How does a protein grip a surface where greasy side chains lie among charged ones? Covering nonpolar groups frees them from water, but covering a charge is costly unless it finds a new partner. That is the problem posed by a largely helical site on the addiction module toxin RelE from Methylobacteriaceae, and our binder is a nanobody of 122 residues. All structures and binding effects here are computed predictions, not laboratory measurements.

The target sequence: MRIFLPLDFAKRAAKQKVTDNDLREAVARAERDLIDARLGLALIKQRIPRAGQGRSGGFRSIIVYKRGTIAIFLHLFAKNARANLTKTETQVFRDLAATLASLSDEALERVAAAQSWRRIDDGKRDDALPQ

The starting nanobody: EVQLVESGGGVVQPGGSLRLSCAASGFNLEFYNMYWYRQAAGIERELIASIVGIIFRNYADSVKGRFTISRDNSENTMYLQMNSLRAEDTGLYYCVKTKKPRIGNLGGPLVWGQGTLVTVSS

Predicted starting complex, target first:
Amino acid sequence: MRIFLPLDFAKRAAKQKVTDNDLREAVARAERDLIDARLGLALIKQRIPRAGQGRSGGFRSIIVYKRGTIAIFLHLFAKNARANLTKTETQVFRDLAATLASLSDEALERVAAAQSWRRIDDGKRDDALPQ
Amino acid sequence: EVQLVESGGGVVQPGGSLRLSCAASGFNLEFYNMYWYRQAAGIERELIASIVGIIFRNYADSVKGRFTISRDNSENTMYLQMNSLRAEDTGLYYCVKTKKPRIGNLGGPLVWGQGTLVTVSS
Repeated sequence: MRIFLPLDFAKRAAKQKVTDNDLREAVARAERDLIDARLGLALIKQRIPRAGQGRSGGFRSIIVYKRGTIAIFLHLFAKNARANLTKTETQVFRDLAATLASLSDEALERVAAAQSWRRIDDGKRDDALPQ
Repeated sequence: EVQLVESGGGVVQPGGSLRLSCAASGFNLEFYNMYWYRQAAGIERELIASIVGIIFRNYADSVKGRFTISRDNSENTMYLQMNSLRAEDTGLYYCVKTKKPRIGNLGGPLVWGQGTLVTVSS
């Protein structure tokens, strides 16, 4: 399972103190069919914890997701902000998701390297969870 | 309503650095193709850097390795870090957006900022 953070997403997640483990857990929930919303094609929306507080809303992330294959985090926004995606913004993400989901593994790795995406899956470590 | 305000231009010696800013208002810059253009005296405007399709950054060969485009979506601001400046980099630098949100598309009308002047002189 490959998990990528494009540059702008990685910067915003760090600024908001969203950890790599928070993002891995969101993907792990998706791998168990615990998906908060399916936005079409390979695009999903997942809840991301915020500061560990349950009272206020957490974050939401827009993710290009193919089970067992890839997760690419595209957008991070606060739940309690009134900024739901507009229809136009959702379509922009769907078009991007369609493009990224169609790439071969080799093409995706070349794009990730050329665009300096950060990879947060570490297959060298403890990658096995009982499923 | 829609505005693009460039800043950070100035006079610098060759080999120096500048950081340009583009403050956007009236739209969410994350969902638009965004560009830096420059224009030197007597030549046409040159596309030098872009963020397109939300996550793809591109550069003209003339600036590749020396200039870095970035943005801070929480500040609704785009940046151009310019290092190892040369006399040839002298010109008026424009922040530019597409009129409509687009992915991977160069077509359609553009909206231009006022420009910020960069002078590289020894």

Numbering is sequential along each chain, not by an antibody scheme. Each mutant is made from the current lead, the best design so far, and the nanobody's three binding loops are called CDR1, CDR2 and CDR3.

Begin with the binder replacements I55L, R57L and I103F. In CDR2, I55 nestles among target P6, L74, L96 and W117, while R57 touches target L7, forms a salt bridge with D8 and makes a backbone hydrogen bond to Q115. In CDR3, I103 lies against target V92, D95 and L96. Which binds more tightly, this mutant or the starting design?

Prediction: The starting design, which remains the current lead. L55 keeps the same neighbours, but L57 retains only the backbone bond, and F103 shifts to target L96 and T99. With three simultaneous changes, none can be singled out.

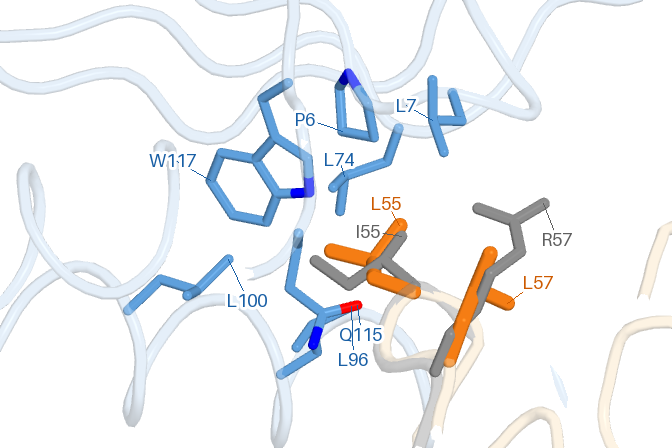
I55L and R57L near target P6, L7, L74, L96, Q115 and W117, with old side chains gray, new ones orange and target residues blue. Each close-up shows one of several predicted models, with close polar atoms joined by dashes; the description keeps to bonds found in a majority of the models.

Binder E30, in CDR1, hydrogen-bonds to target H75, and F56, in CDR2, rests on target L96, V111 and Q115. Is complex formation favoured or disfavoured by E30Y together with F56D?

Prediction: Strongly disfavoured, so neither is kept. The mutant cannot be placed reliably on the target, leaving its contacts unknown. A carboxylate beside leucine and valine is plausibly costly, though the tyrosine may contribute.

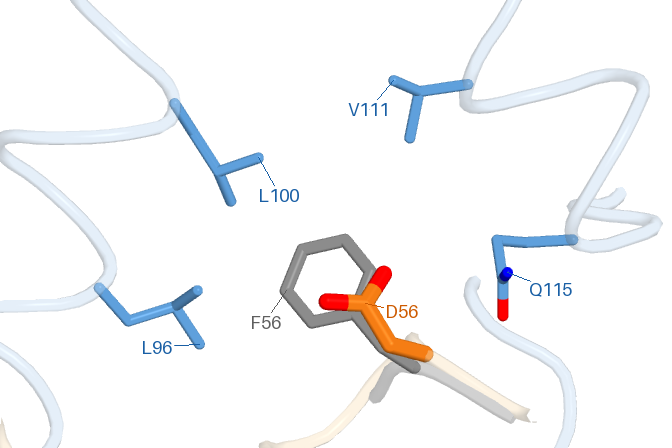
F56D, overlaid on the earlier design's pose, beside target L96, L100, V111 and Q115.

In CDR2, G53 only grazes target L96, while I54 sits against target V92, F93 and L96. How would you characterise the impact of G53R plus I54L on the bound state?

Prediction: It is stabilised, and this mutant becomes the current lead. L54 covers the same nonpolar patch. R53 lies along target T99 and hydrogen-bonds to it and to the backbone of D95, although binder I103 loses touch with target L96. The added bonds could explain the gain, but this pair does not separate the two replacements.

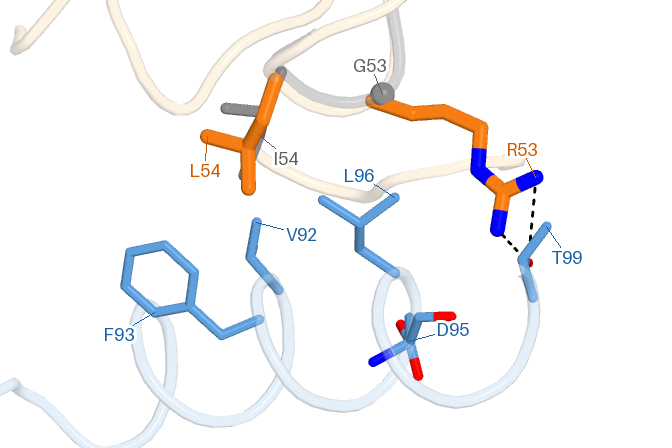
G53R and I54L beside target V92, F93, D95, L96 and T99.

Return to binder E30 and its hydrogen bond with target H75. Does E30M give the target a stronger partner than the current lead?

Prediction: Yes, a stronger partner, and M30 is carried forward. Methionine rests against H75, while binder framework residue S74 loses its hydrogen bond to target K15. Glutamate may have cost more to strip of water than its bond repaid.

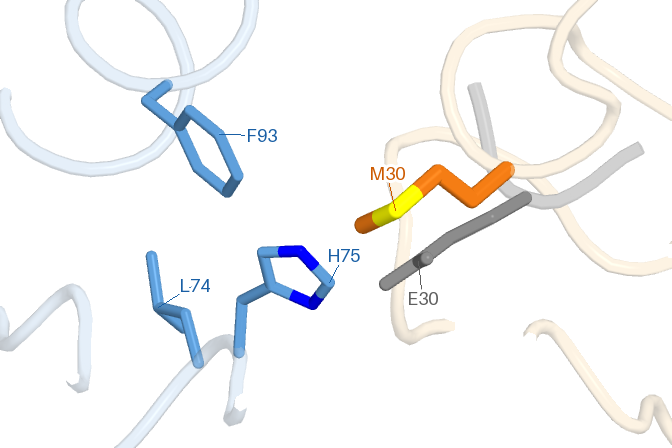
E30M beside target L74, H75 and F93.

Say we engineer L54M into CDR2, where leucine touches target V92, F93 and L96. Gain, loss or no real change in binding?

Prediction: No real change, so L54 stays. Methionine meets the same residues, and binder I55 picks up target L100. The patch seems content with either nonpolar shape.

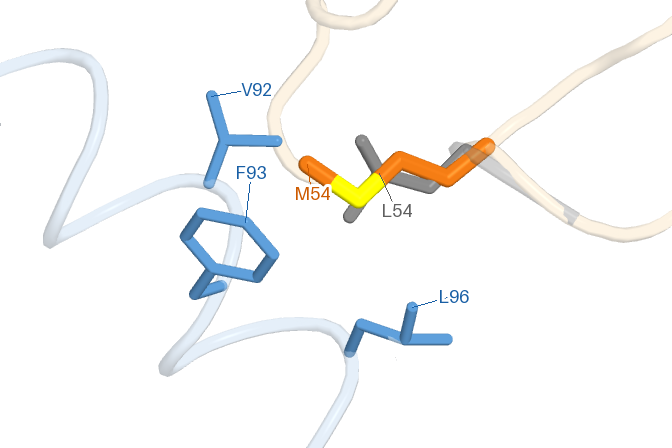
L54M beside target V92, F93 and L96.

In the current lead, R53 forms a salt bridge with target D95, hydrogen-bonds to its backbone, and both touches and bonds to target T99. R53G removes that side chain. Which binds more tightly, the mutant or the current lead?

Prediction: The current lead, which keeps R53. Glycine manages only a faint contact with target L96. This reversal isolates the arginine's contribution, which probably comes from reaching D95 and T99.

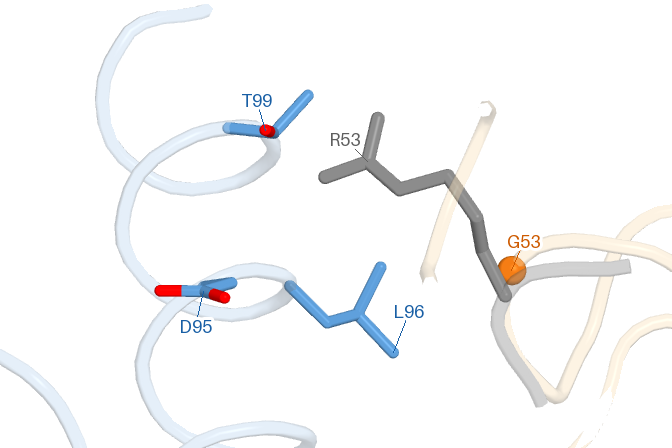
R53G beside target D95, L96 and T99.

Binder F31, in CDR1, lies across target E89, V92 and F93, and R57 engages target L7, D8 and Q115. Do F31N and R57V together favour or disfavour complex formation?

Prediction: They disfavour it heavily and are dropped. N31 touches target T88 and E89, and V57 keeps only the backbone bond to Q115. Binder N28 and M30 gain contacts with target E89, but L54 loses target V92. Uncovering the nonpolar patch is a likely cost, possibly compounded by the missing salt bridge.

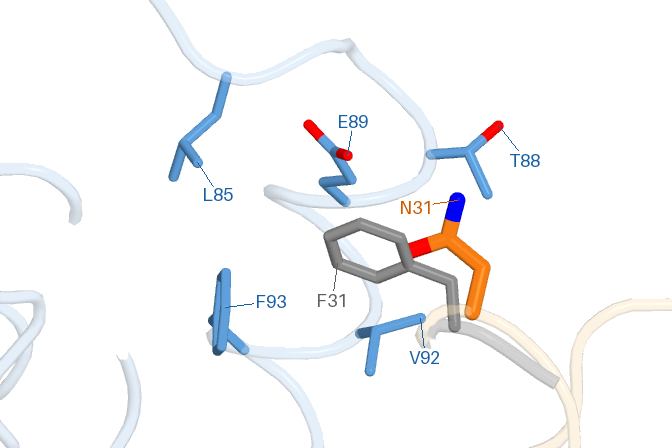
F31N beside target T88, E89, V92 and F93.

The ring of binder F56 now leans on target L96 and Q115. What does F56H, which substitutes a smaller, more polar ring, do to the bound state?

Prediction: It greatly destabilises it, and F56 stays. Histidine keeps Q115 but loses L96, and binder R53 lets go of target T99. Aromatic character alone appears insufficient: phenylalanine's greasy bulk may both cover L96 and steady the rest of CDR2.

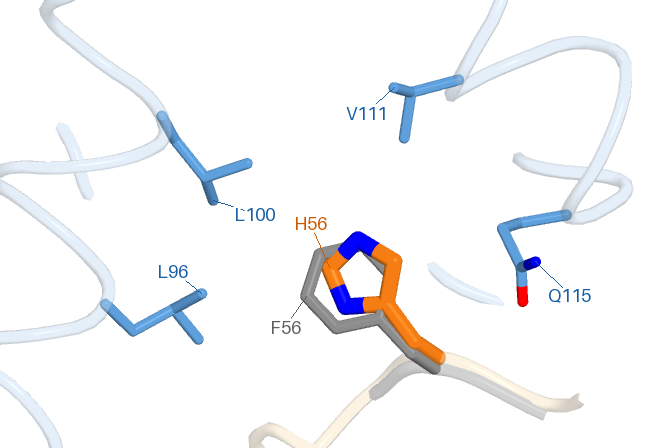
F56H beside target L96, L100, V111 and Q115.

R57Q neutralises the binder residue that touches target L7, pairs with D8 and makes a backbone bond to Q115. Does it give the target a stronger partner?

Prediction: No, an equivalent one, so R57 remains. Q57 keeps just the backbone bond, while binder F56 gains target V111 and I103 loses target D95. The salt bridge looks dispensable, perhaps because binder framework residue R71 also pairs with D8. That casts more suspicion on F31N in the earlier pair, though valine is not glutamine.

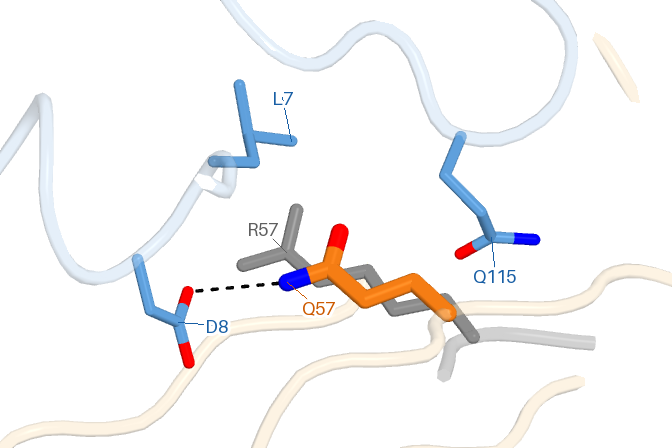
R57Q beside target L7, D8 and Q115.

Say we introduce N28T in CDR1, with R102A and L106S in CDR3. N28 merely brushes target E89, R102 brushes target V92, and L106 has no lasting contact. Gain, loss or no real change?

Prediction: Gain, and all three join the current lead. T28 still skims E89, A102 skims V92 and D95, and S106 has no consistent partner on the target. These contacts do not explain the improvement or show which replacement matters.

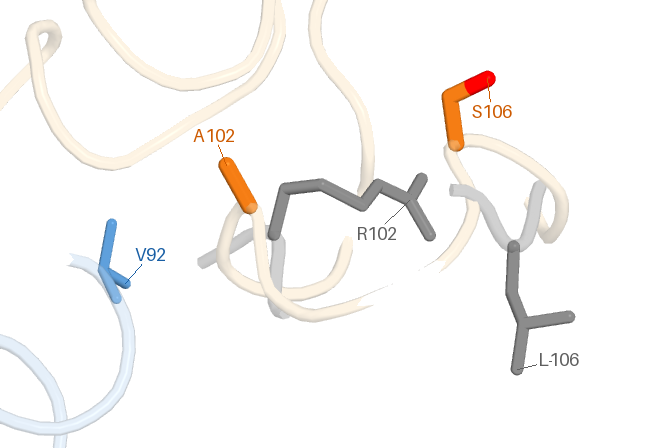
R102A and L106S, shown with target V92.

Binder F56 touches target L96 and Q115, I103 lies against target Q91, V92 and D95, and its CDR3 neighbour G104 makes a backbone hydrogen bond to D95. Which binds more tightly, the current lead or a mutant carrying F56S, I103N and G104K?

Prediction: The current lead, which is retained. S56 scarcely reaches Q115 and K104 makes no steady contact, although N103 touches V92 and hydrogen-bonds to D95. Binder I55 also trades target L74 for L100. Losing the phenyl ring is a plausible cause, given F56H, but the CDR3 changes could add to the cost or soften it.

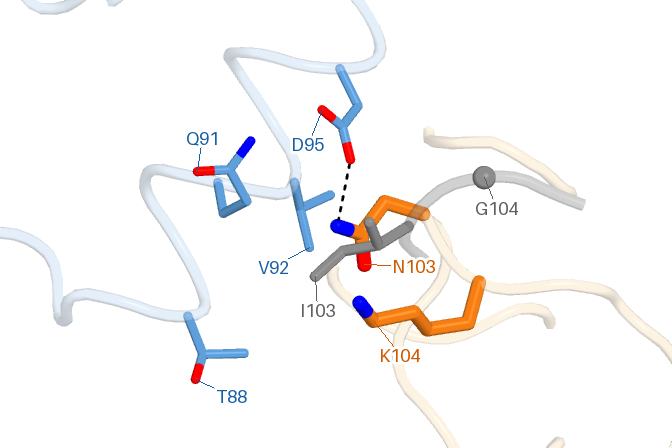
I103N and G104K near target T88, Q91, V92 and D95.

F31R puts a positive charge where the binder's ring covers target E89, V92 and F93. Is complex formation favoured or disfavoured?

Prediction: Disfavoured, so F31 stays. Arginine forms a salt bridge with E89, but it leaves V92 and F93 and approaches the positively charged target R82. The new ion pair apparently cannot repay the lost nonpolar contact and the repulsion.

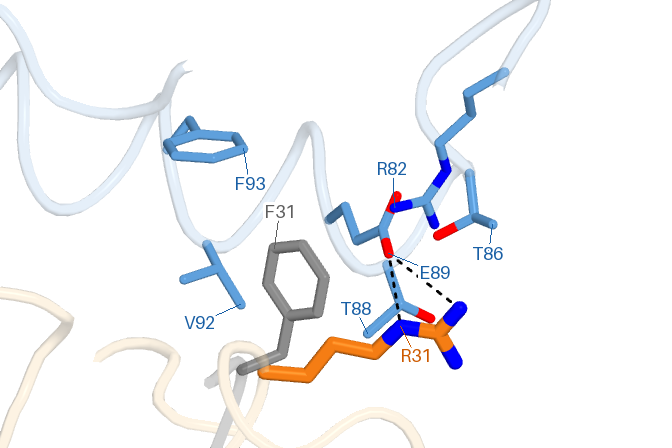
F31R near target R82, E89, V92 and F93.

L54I restores the binder's original isoleucine where leucine meets target V92, F93 and L96. How does the bound state respond?

Prediction: It is essentially unaltered, and L54 remains. Isoleucine touches the same residues, and binder M30 gains target F93. Together with the R53G result, this suggests that arginine drove the gain from G53R plus I54L.

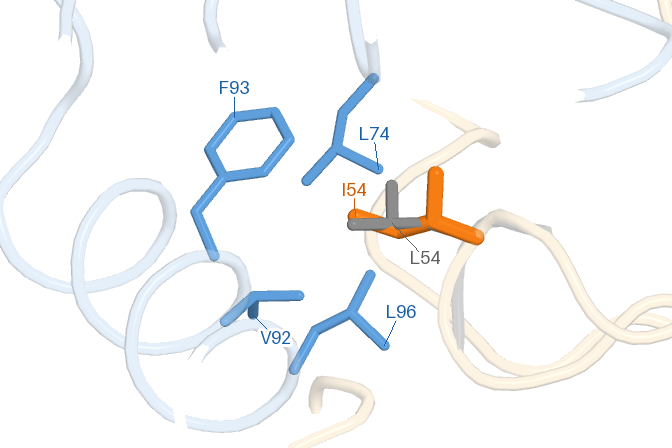
L54I beside target L74, V92, F93 and L96.

Binder R53 bonds to target D95 and T99, while A102 lightly touches target V92 and D95. Would R53H with A102I give the target a stronger partner?

Prediction: No, a much weaker one, and both are discarded. H53 turns to target L96, touching it and bonding to its backbone. I102 only grazes V92, and binder I103 loses its contact there. Histidine, shorter and mostly neutral, probably cannot replace arginine's links, although A102I may share the blame.

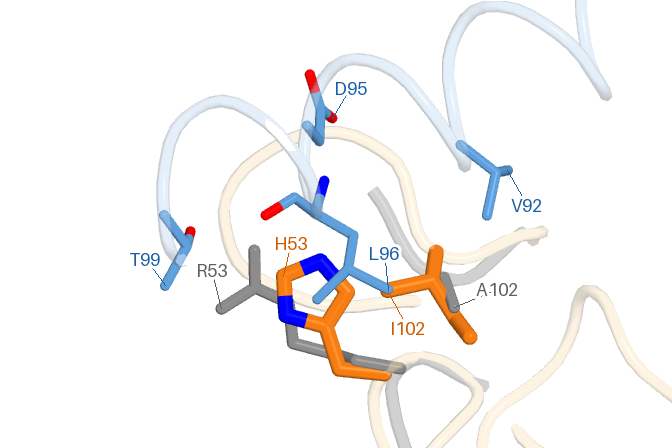
R53H and A102I near target V92, D95, L96 and T99.

Suppose we combine F31K and R57S, replacing the binder's ring over target E89, V92 and F93 and its arginine beside target L7, D8 and Q115. Gain, loss or no real change?

Prediction: Loss, and the current lead stands. K31 touches target T88 and E89, and S57 keeps only its backbone bond. Binder M30 gains target E89 and F93 without rescuing the mutant. Since R57Q is tolerated and F31R is not, the missing ring is the likelier cause.

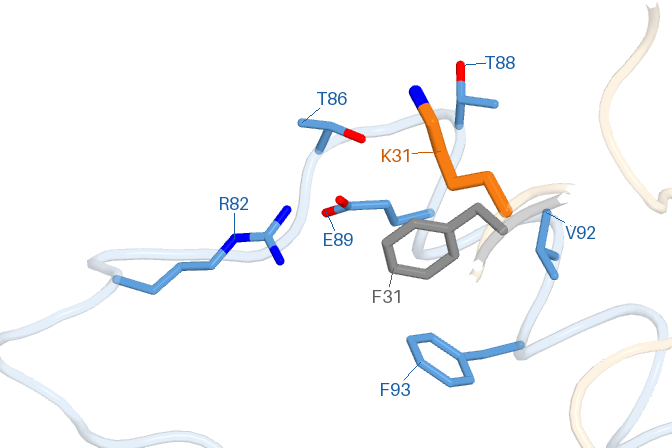
F31K near target R82, T88, E89, V92 and F93.

G104S adds a small polar side chain where CDR3 makes a backbone hydrogen bond to target D95. Which binds more tightly, this mutant or the current lead?

Prediction: Neither; they look equivalent, and G104 stays. Serine preserves the backbone bond and adds another hydrogen bond to D95. That bond may simply replace one with water, bringing little net benefit.

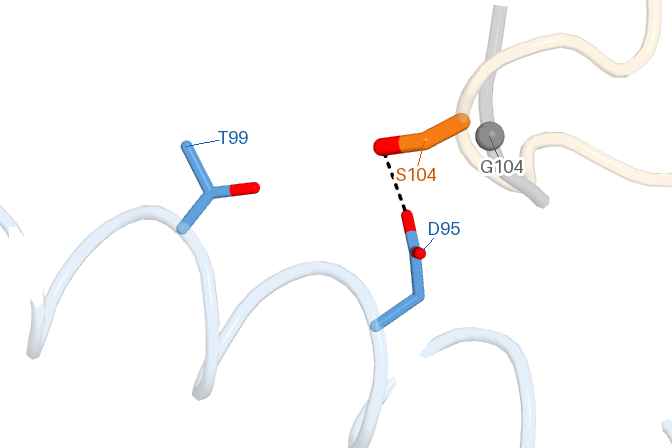
G104S near target D95 and T99.

In CDR3, A102 skims target V92 and D95, and I103 rests against target Q91, V92 and D95. Is complex formation favoured or disfavoured by A102P with I103T?

Prediction: Neither; it is about the same, and the pair is not adopted. P102 brushes D95, T103 keeps Q91 and V92, and binder R53 loses its salt bridge to target D95. This stretch of loop seems tolerant, and R53's value may lie in its reach and hydrogen bonds as much as its charge.

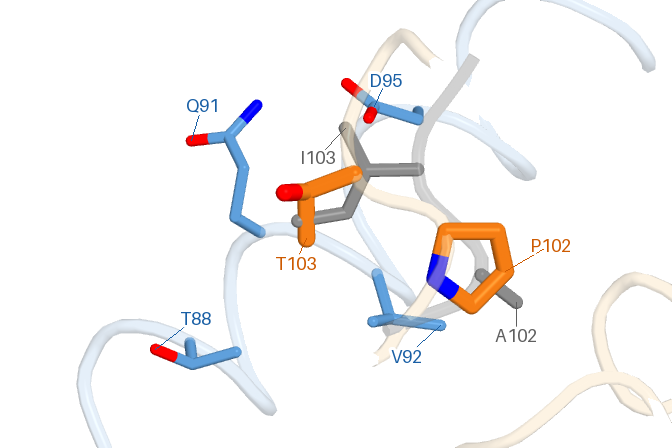
A102P and I103T near target T88, Q91, V92 and D95.

The best design overall carries N28T, E30M, G53R, I54L, R102A and L106S. It is predicted to bind far better than the starting nanobody, and its interface is modelled with confidence.

Its sequence: EVQLVESGGGVVQPGGSLRLSCAASGFTLMFYNMYWYRQAAGIERELIASIVRLIFRNYADSVKGRFTISRDNSENTMYLQMNSLRAEDTGLYYCVKTKKPAIGNSGGPLVWGQGTLVTVSS

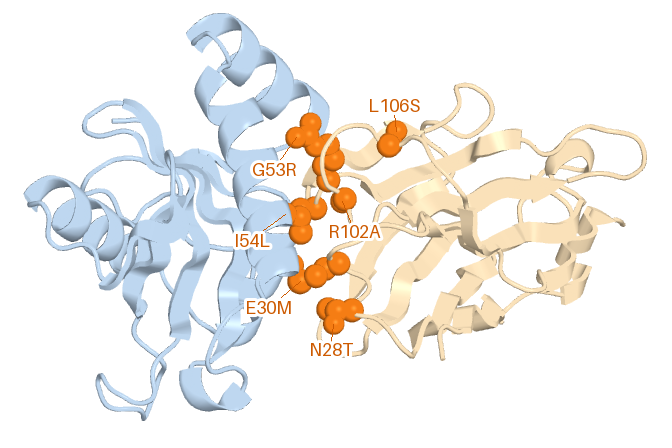
The whole final complex, with the target pale blue, the binder pale orange and the side chains that differ from the start as orange spheres.

So what does this target want? The predictions favour nonpolar cover for target V92, F93 and L96, supplied by phenylalanines at binder positions 31 and 56 and by leucine, isoleucine or methionine at 54. They also favour arginine at 53, reaching target D95 and T99, and methionine over glutamate at 30, beside target H75. Binder I55 sits among target P6, L74, L96 and W117, and binder R71 pairs with target D8, though neither is tested alone.

There is predicted latitude for glutamine at binder position 57, serine at 104, and proline with threonine at 102 and 103, while T28, A102 and S106 are favoured as a group for reasons that remain unclear. The predictions argue against shortening R53 and against polar or charged replacements for either phenylalanine, even when a new salt bridge is on offer.